Sequence changes in a nanobody modelled against a HutD-family protein

The starting design was a 121-residue nanobody (VHH) that sat against a patch of strands and loops on a HutD-family protein from Companilactobacillus. All structures and effects described here were computed, and none rests on a binding measurement.

Target sequence, possibly one domain of the protein: MELLKVTENDYQVSNWSGGQTTEFYLSPTNGEYRPGNFDYRISSATVELDTTEFTPLPGYKRIILPLQNQLTLENNAKTITLAPFQKYYFNGDDKITSHGKCVDFNLIYRSDLEGHINFLIDNKSLKLKEDTEYICYFLHGCSVIFKDDESMQSKFVSKNESLYFKTNSTSTMFVTSAAGSSINPMAILVWTSEKESK

Starting design: QVQLVESGGGSVQAGGSLRLSCAASGVTLSDYDVGWFRQAPGKQREFVAAIRSRNGKTYYADSVKGRFTITRDNAKNTMYLQMDSLKPEDTAVYYCNADLDSDDEDNIFYWGQGTQVTVSS

The predicted pose of the binder on its target:
């Protein structure tokens, strides 16, 4: 298993009229955040305006979730309010208006891929797929244990750090936090996969 | 009823040695990945050492490699952590852990209550 810790010094931070965006990862790493020049992007934004319109991204799909405060979205005359860690899936070219100041988390990925977000829960294992590239963003500090048929690895990860890892075989991932504190979710696990062909 | 009981903790001067034991009842430890974790006051719980059930291989955190040795006695259903060349940084509560390797995505985890290790300079 390839395993790399990513820290705040590695993140790309952008300021814009409505807040600040921190990009945790862009695939491929030599790509650019513009249509046709990346496969997927993982970011968090602090939204400081009461109302924001999303920039359309044709050819992409998105998963958004708030990390702090509610997020209300209008999409094609439908309104939905998301509580922290509730996922919403939409097309990158949908006309979205958001309401409310929040901190959010975004996965943007090519529409010919499948995007996935799952959560790590303190003292619980999660099964990992073989031959899969993962990014895990940590909301809280913990010890992380990876197990597969041949090996066992451990890593100490602080709040706001990420792990990049690529599995070679079916594996499990386990996290444990400081004693006396159990604030879930501990981390956000992100990956993409190829769509099944007919 | 499953129970893991640590023993062997105590106070020791830097450079000294301690041996921790973890006795299990209600499970057969050889069916589990077994290990030790530790937590110092105000710190996150950290991995120390483990034995994989599938292949019997041992694994160590970099901070203890070469100083600590994990072993298992299947006849006594007990695992051990031999701690040599102890440093003040090794001061923590040490917990043993048993993790069923292969049956379900919802792994069954057992933890001991912990034993205090204090290393004075």
């Amino acid at each position: 298993m390839e395993l790399l810790k990513v820290t705040e010094n590695d993140y790309q931070v952008s300021n814009w009229s409505g807040g600040q965006t921190t990009e945790f990862y862009l695939s491929p790493t030599n790509g650019e955040y513009r249509p046709g020049n990346f496969d997927y992007r993982i970011s968090s934004a602090t939204v400081e305006l009461d109302t924001t319109e999303f920039t359309p991204l044709p050819g992409y799909k998105r998963i958004i979730l708030p990390l702090q405060n509610q997020l209300t979205l209008e999409n094609n005359a439908k309104t939905i309010t998301l509580a922290p860690f509730q996922k919403y899936y939409f097309n990158g070219d949908d006309k979205i208006t958001s309401h409310g100041k929040c901190v959010d988390f975004n996965l943007i990925y090519r529409s010919d891929l499948e995007g996935h977000i799952n959560f790590l829960i303190d003292n619980k294992s999660l099964k990992l797929k073989e031959d899969t590239e993962y990014i895990c963003y940590f909301l809280h500090g913990c010890s992380v244990i990876f197990k597969d048929d041949e090996s066992m690895q451990s890593k100490f990860v602080s709040k706001n750090e990420s792990l990049y890892f690529k599995t070679n075989s079916t594996s499990t991932m386990f996290v444990t936090s400081a004693a006396g504190s159990s604030i879930n979710p501990m981390a956000i696990l992100v990956w993409t996969s190829e769509k099944e062909s007919k | 009823q499953v129970q893991l009981v640590e023993s062997g903790g105590g106070s020791v001067q830097a450079g000294g040695s301690l041996r921790l034991s973890c006795a299990a009842s209600g499970v057969t430890l050889s069916d589990y990945d077994v290990g030790w974790f530790r937590q110092a006051p105000g710190k996150q719980r950290e991995f120390v050492a483990a034995i994989r059930s599938r292949n019997g291989k041992t694994y160590y955190a970099d901070s203890v490699k070469g100083r600590f040795t994990i072993t298992r006695d299947n006849a006594k259903n007990t695992m051990y952590l031999q701690m040599d060349s102890l440093k003040p940084e090794d001061t923590a509560v040490y917990y043993c852990n048993a993790d069923l390797d292969s049956d379900d995505e919802d792994n069954i985890f057992y933890w001991g209550q912990g034993t205090q290790v204090t290393v004075s300079s």

Numbering is sequential along each chain and follows no antibody scheme. Residues named here with numbers of 123 and above are the target's, and the others are the binder's.

The nanobody used its framework as well as its loops. Phe37, Gln39, Gln44, Arg45, Phe47 and Trp111 covered a surface that included the target's Ile145, Phe156, Phe174 and Thr176. CDR2 lay along the target stretch from Lys147 to Met152, while CDR3 reached Ser125, Lys127 and Phe174. Asp33 in CDR1 and Asp99 in CDR3 both formed salt bridges with Lys147.

1. The first mutant combined D33G in CDR1 with F109S in CDR3. Asp33 had paired with the target's Lys147, and Phe109 had rested against Ser125 and Phe174. The mutant came out far behind the starting design in the prediction and could not be placed reliably on the target. Losing a charge pair and a large nonpolar side chain could each have contributed.

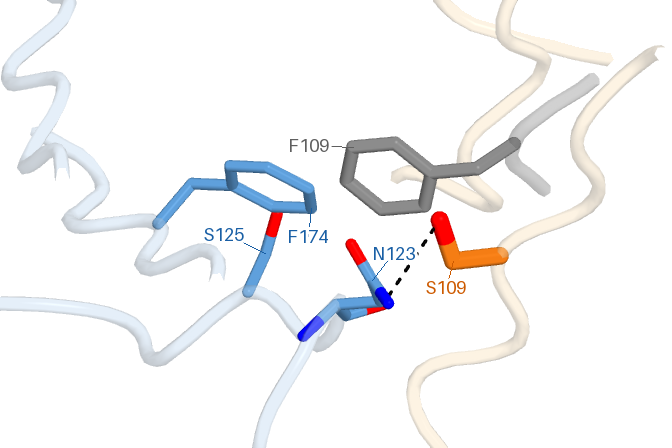
F109S near target Asn123, Ser125 and Phe174, with the old side chain in gray, the new one in orange and target residues in blue. Throughout, dashed lines are the polar contacts of just the one model drawn; the description keeps to bonds found in a majority of the models.

2. D104Q and F109I altered CDR3, where Asp104 had no lasting target contact and Phe109 met Ser125 and Phe174. The pair was expected to enhance affinity and became the best design so far. Gln104 only grazed Lys127, whereas Ile109 lay against Asn123, Lys124, Ser125 and Phe174 and made a main-chain hydrogen bond with Asn123. New hydrogen bonds also joined Glu105 to Lys127 and Asp99 to Ser125, though some framework contacts lapsed. The smaller, branched side chain may have let CDR3 settle along this strand, but neither change was tested alone.

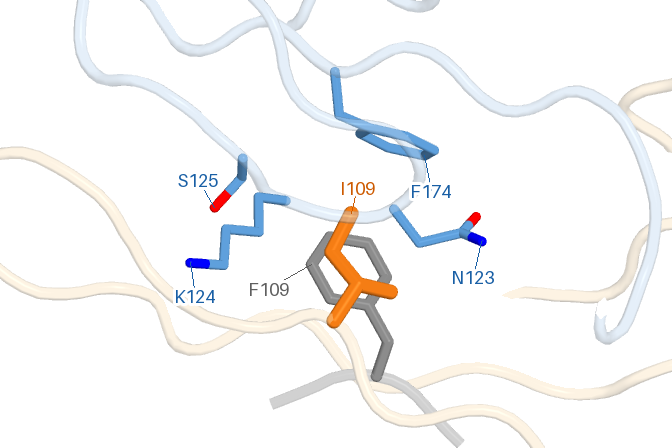
F109I with target Asn123, Lys124, Ser125 and Phe174.

3. D99N and D103T neutralized two CDR3 acids. Asp99 had bonded to the target's Ser125 and Lys147, and Asp103 had formed a salt bridge with Lys127. The changes were predicted to be severely damaging. Both new residues kept only faint contact with the target. Since asparagine preserves the shape of aspartate, lost charge pairing with the lysines was a likely cause.

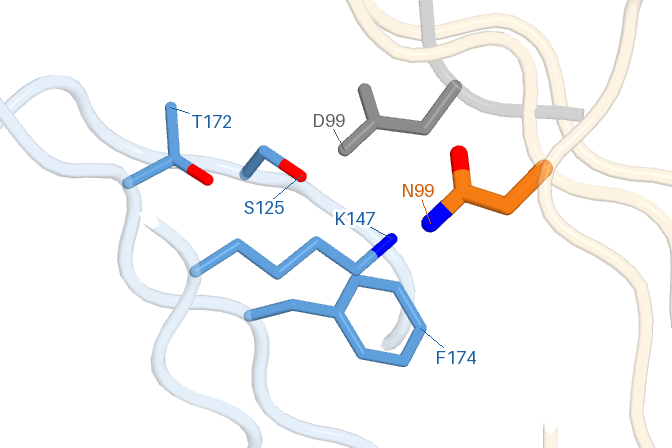
D99N with target Ser125, Lys147, Thr172 and Phe174.

4. This mutant carried R52Y and N55H in CDR2 with D103E and I109E in CDR3. Arg52 had leaned on Lys147 and bonded to the Asp148 backbone, Asn55 had bonded to the Asp149 backbone, Asp103 had paired with Lys127, and Ile109 had spanned Asn123 to Ser125 and Phe174. A large reduction in affinity was expected, and no dependable complex emerged. Placing a charge against the Phe174 ring was one plausible cause among several.

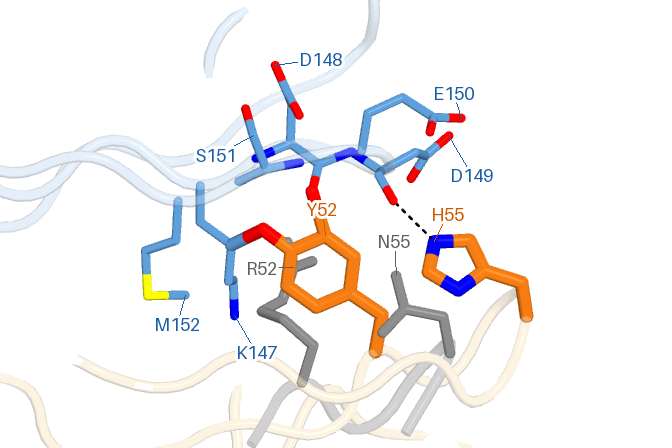
R52Y and N55H beside the target stretch from Lys147 to Met152.

5. R54G in CDR2 accompanied D99S in CDR3. Arg54 had formed a salt bridge with the target's Asp149, and Asp99 had engaged Lys147 and Ser125. In the prediction this mutant fell far behind, with its position on the target uncertain. Neither replacement can form a salt bridge, which probably weakened the hold of both loops.

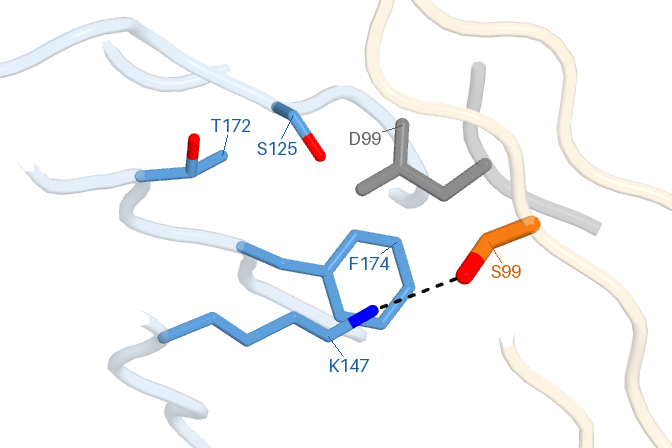
D99S with target Ser125, Lys147, Thr172 and Phe174.

6. R52L in CDR2 was combined with E105D, I108G and I109N in CDR3. Arg52 had contacted Lys147 and Asp148, Glu105 had made a main-chain bond with Lys127, Ile108 had brushed Asn123, and Ile109 had held Asn123 to Ser125 and Phe174. The set was predicted to be highly damaging. Leu52 lay against Lys147 and Met152, but Asp105 and Gly108 made no persistent contact, and Asn109 retained only Phe174. Asp106 and Asn107 also lost contacts, suggesting that CDR3 had loosened from the strand once two nonpolar side chains were gone.

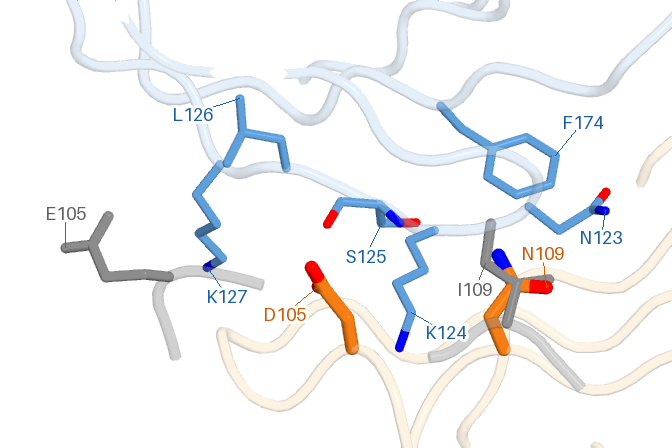
I109N and E105D with target Asn123 to Lys127 and Phe174.

7. N55V and Y59R in CDR2 came with E105A and N107L in CDR3. Asn55 had bonded to the Asp149 backbone, Tyr59 had covered Ser151 and Met152, and Glu105 and Asn107 had bonded through their backbones to Lys127 and Ser125. Affinity was expected to drop sharply, and the modelled placement was unreliable. With both loops altered, no single cause could be assigned.

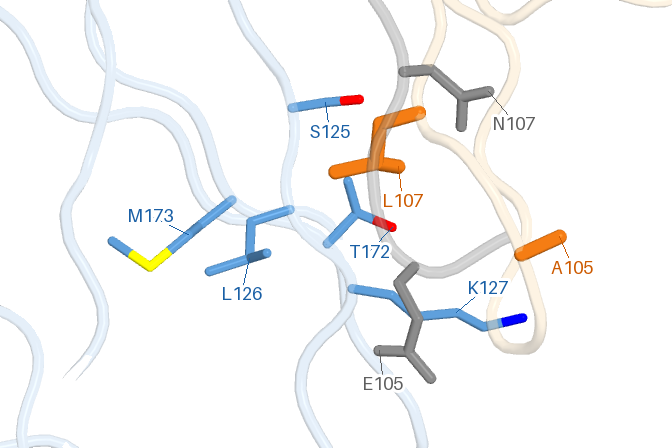
N107L and E105A, laid onto the earlier design's pose, with target Ser125, Leu126 and Lys127.

8. D99P alone replaced the CDR3 aspartate that linked the target's Ser125 and Lys147. It came out far behind in the prediction and yielded no trustworthy binding arrangement. Proline can make neither side-chain interaction and also restricts the backbone, so both chemistry and loop shape may have suffered.

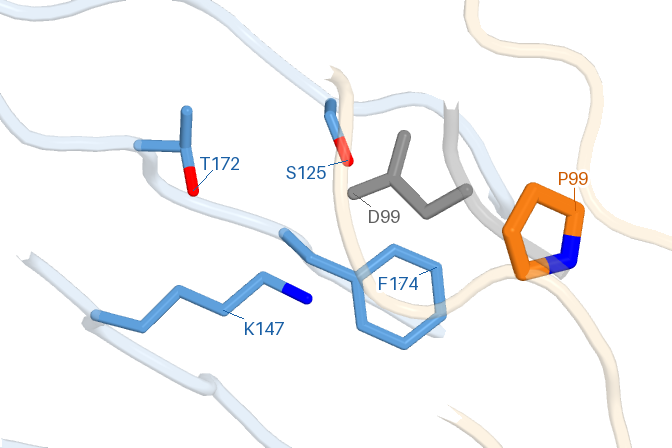
D99P with target Ser125, Lys147, Thr172 and Phe174.

9. Y59F removed the hydroxyl from a CDR2 ring that lay on the target's Ser151 and Met152. This change was predicted to be advantageous and was carried forward. Phe59 kept those contacts and extended to Glu150. Lys57 gained a salt bridge with Glu150 and Trp111 reached Thr176, while Arg52 left Lys147. A fully nonpolar ring apparently suited this surface and may have let CDR2 seat more favorably.

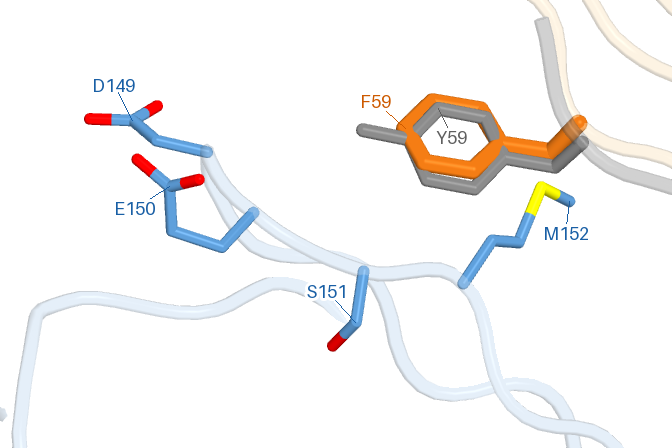
Y59F with target Asp149, Glu150, Ser151 and Met152.

10. D99Q and S102T both lay in CDR3, where Asp99 had engaged Ser125 and Lys147 and the Ser102 backbone had bonded to Lys127. The mutant was expected to reduce affinity relative to the best design so far. Gln99 made a hydrogen bond to Lys147 but none to Ser125, and Thr102 had no stable contact. The neutral amide was probably an incomplete substitute for the carboxylate.

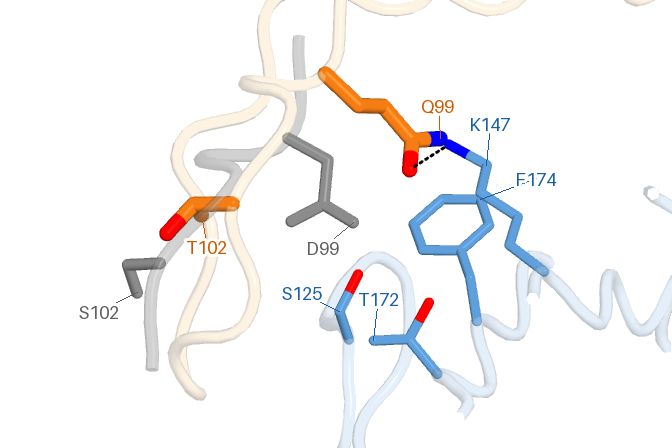
D99Q, from the mutant also carrying S102T, with target Ser125, Lys147 and Phe174.

11. D99Q was then made alone, removing the same links to the target's Ser125 and Lys147. It too came out behind in the prediction. Gln99 again only hydrogen-bonded to Lys147, and framework Arg45 lost its bond to Thr176. This change was therefore enough to incur a penalty, supporting the inference that position 99 needed a short, charged side chain.

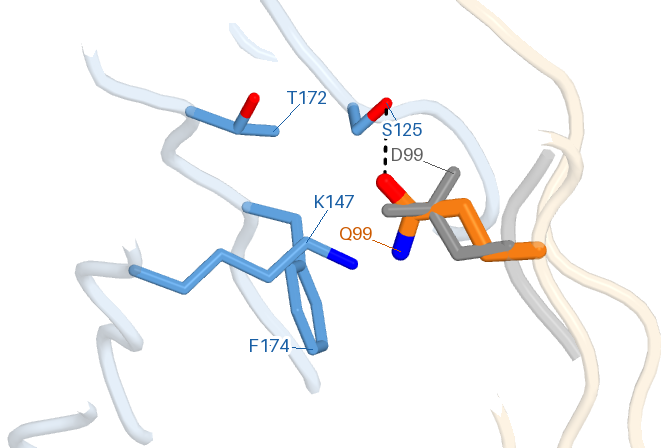
D99Q alone with target Ser125, Lys147, Thr172 and Phe174.

12. D33E, R52K, N97H and I108V spanned all three CDRs. Asp33 had paired with Lys147 and Arg52 had bonded to the Asp148 backbone, while Asn97 had lightly met Phe174, and Ile108 had skimmed Asn123 and Lys124. The prediction marked the combination as very damaging. Glu33 and Lys52 preserved the salt bridge and backbone bond, Val108 remained peripheral, and His97 lost contact. Arg54 and Asn55 both released Asp149, hinting at a shift in CDR2, although the contacts did not fully explain so large an effect.

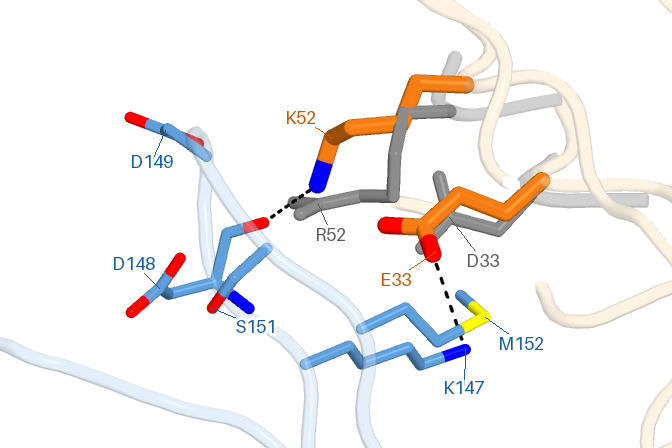
R52K and D33E with target Lys147, Asp148, Asp149 and Met152.

13. S102T and E105P changed two CDR3 residues whose backbones bonded to the target's Lys127. Together they were expected to reduce affinity. Pro105 kept its main-chain bond, but Thr102 made only glancing contact. Threonine had also lost this bond in mutant 10, so its branching may have disturbed the loop, though it was never tested alone.

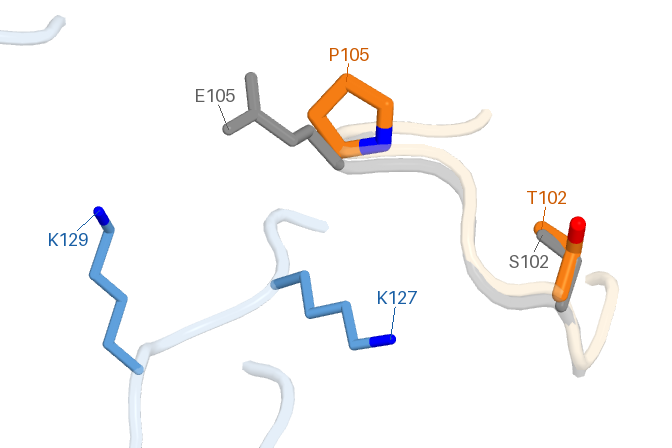
E105P and S102T with target Lys127 and Lys129.

14. A50G and R52L in CDR2 were joined by E105P and D106I in CDR3. Ala50 had touched Met152, Arg52 had bonded to the Asp148 backbone, Glu105 had bonded to Lys127, and Asp106 had paired with Lys124 while contacting Leu126. The mutant came out ahead in the prediction and became the best design so far. Gly50 drew back from Met152, while Leu52 lay against Met152 and Asp149. Pro105 retained the main-chain bond, and Ile106 rested on Lys124 and Leu126. Added nonpolar contact and a stiffer CDR3 may have outweighed the lost polar bonds. No change could be credited individually, and R52L and E105P had each appeared in a mutant that fared worse.

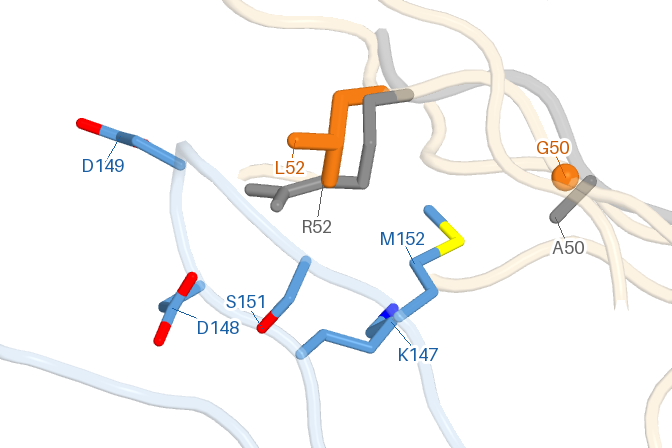
R52L and A50G with target Lys147, Asp149, Ser151 and Met152.

15. K57Y in CDR2 was paired with P105G in CDR3. Lys57 had formed a salt bridge with the target's Glu150, and Pro105 had bonded to the Lys127 backbone. A steep loss of affinity was expected. Tyr57 merely grazed Asp149, and although Gly105 kept its bond, Ser102 lost its own to Lys127 and framework Gln44 lost contacts too. The missing charge pair, a more flexible CDR3, or both could have been responsible.

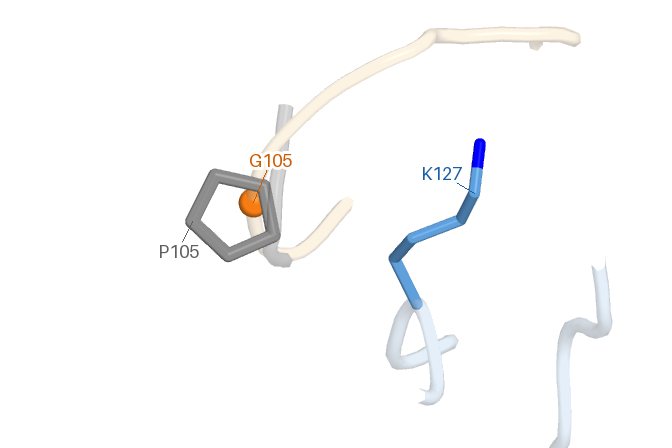
P105G with target Lys127.

16. P105D and I109L altered CDR3, where Pro105 had bonded to Lys127 and Ile109 had engaged Asn123 to Ser125 and Phe174. The pair was predicted to be tolerated, with essentially no change, and was not carried forward. Both new residues reproduced the earlier contacts. Leucine seemed to supply equivalent nonpolar bulk, and the main-chain bond at position 105 did not require proline.

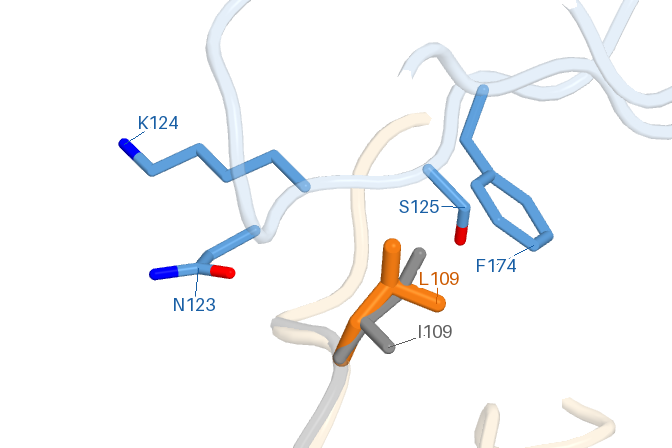
I109L with target Asn123, Lys124, Ser125 and Phe174.

Mutant 14 was the best design overall, carrying A50G, R52L, Y59F, D104Q, E105P, D106I and F109I. It came out far ahead of the starting design in the prediction, with a confidently modelled interface.

Final design: QVQLVESGGGSVQAGGSLRLSCAASGVTLSDYDVGWFRQAPGKQREFVAGILSRNGKTFYADSVKGRFTITRDNAKNTMYLQMDSLKPEDTAVYYCNADLDSDQPINIIYWGQGTQVTVSS

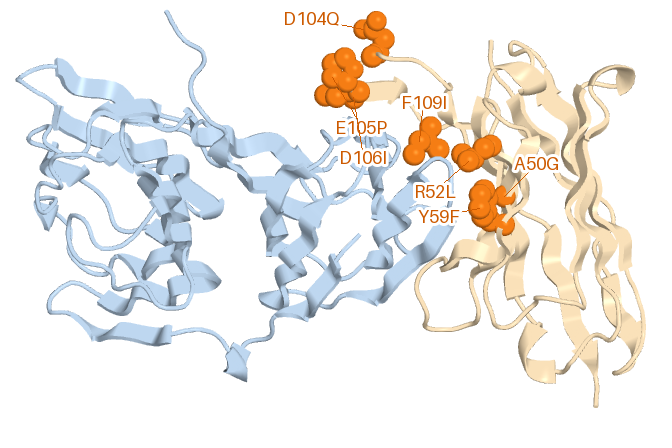
The final complex, with the target in pale blue, the binder in pale orange and side chains that differ from the start as orange spheres.

For this target, the predictions favored an aspartate at binder position 99, linking the target's Ser125 and Lys147, with Asp33 also paired to Lys147. They favored a CDR3 whose backbone bonded along Asn123 to Lys127 through positions 102, 105, 107 and 109, with isoleucine or leucine at 109 against Phe174. In CDR2, they favored phenylalanine at 59 over Met152, with Lys57 paired to Glu150 and Asn55 bonded to the Asp149 backbone. Leu52 and Ile106 offered further nonpolar contact but were supported only in combination. The framework surface from Phe37 to Phe47, together with Trp111, contributed contacts throughout but was never varied.

The predictions argued most directly against replacing Asp99. Evidence from combined changes also weighed against polar or charged residues at 109, threonine at 102, and removing the charged partners of the target's Lys147 and Glu150.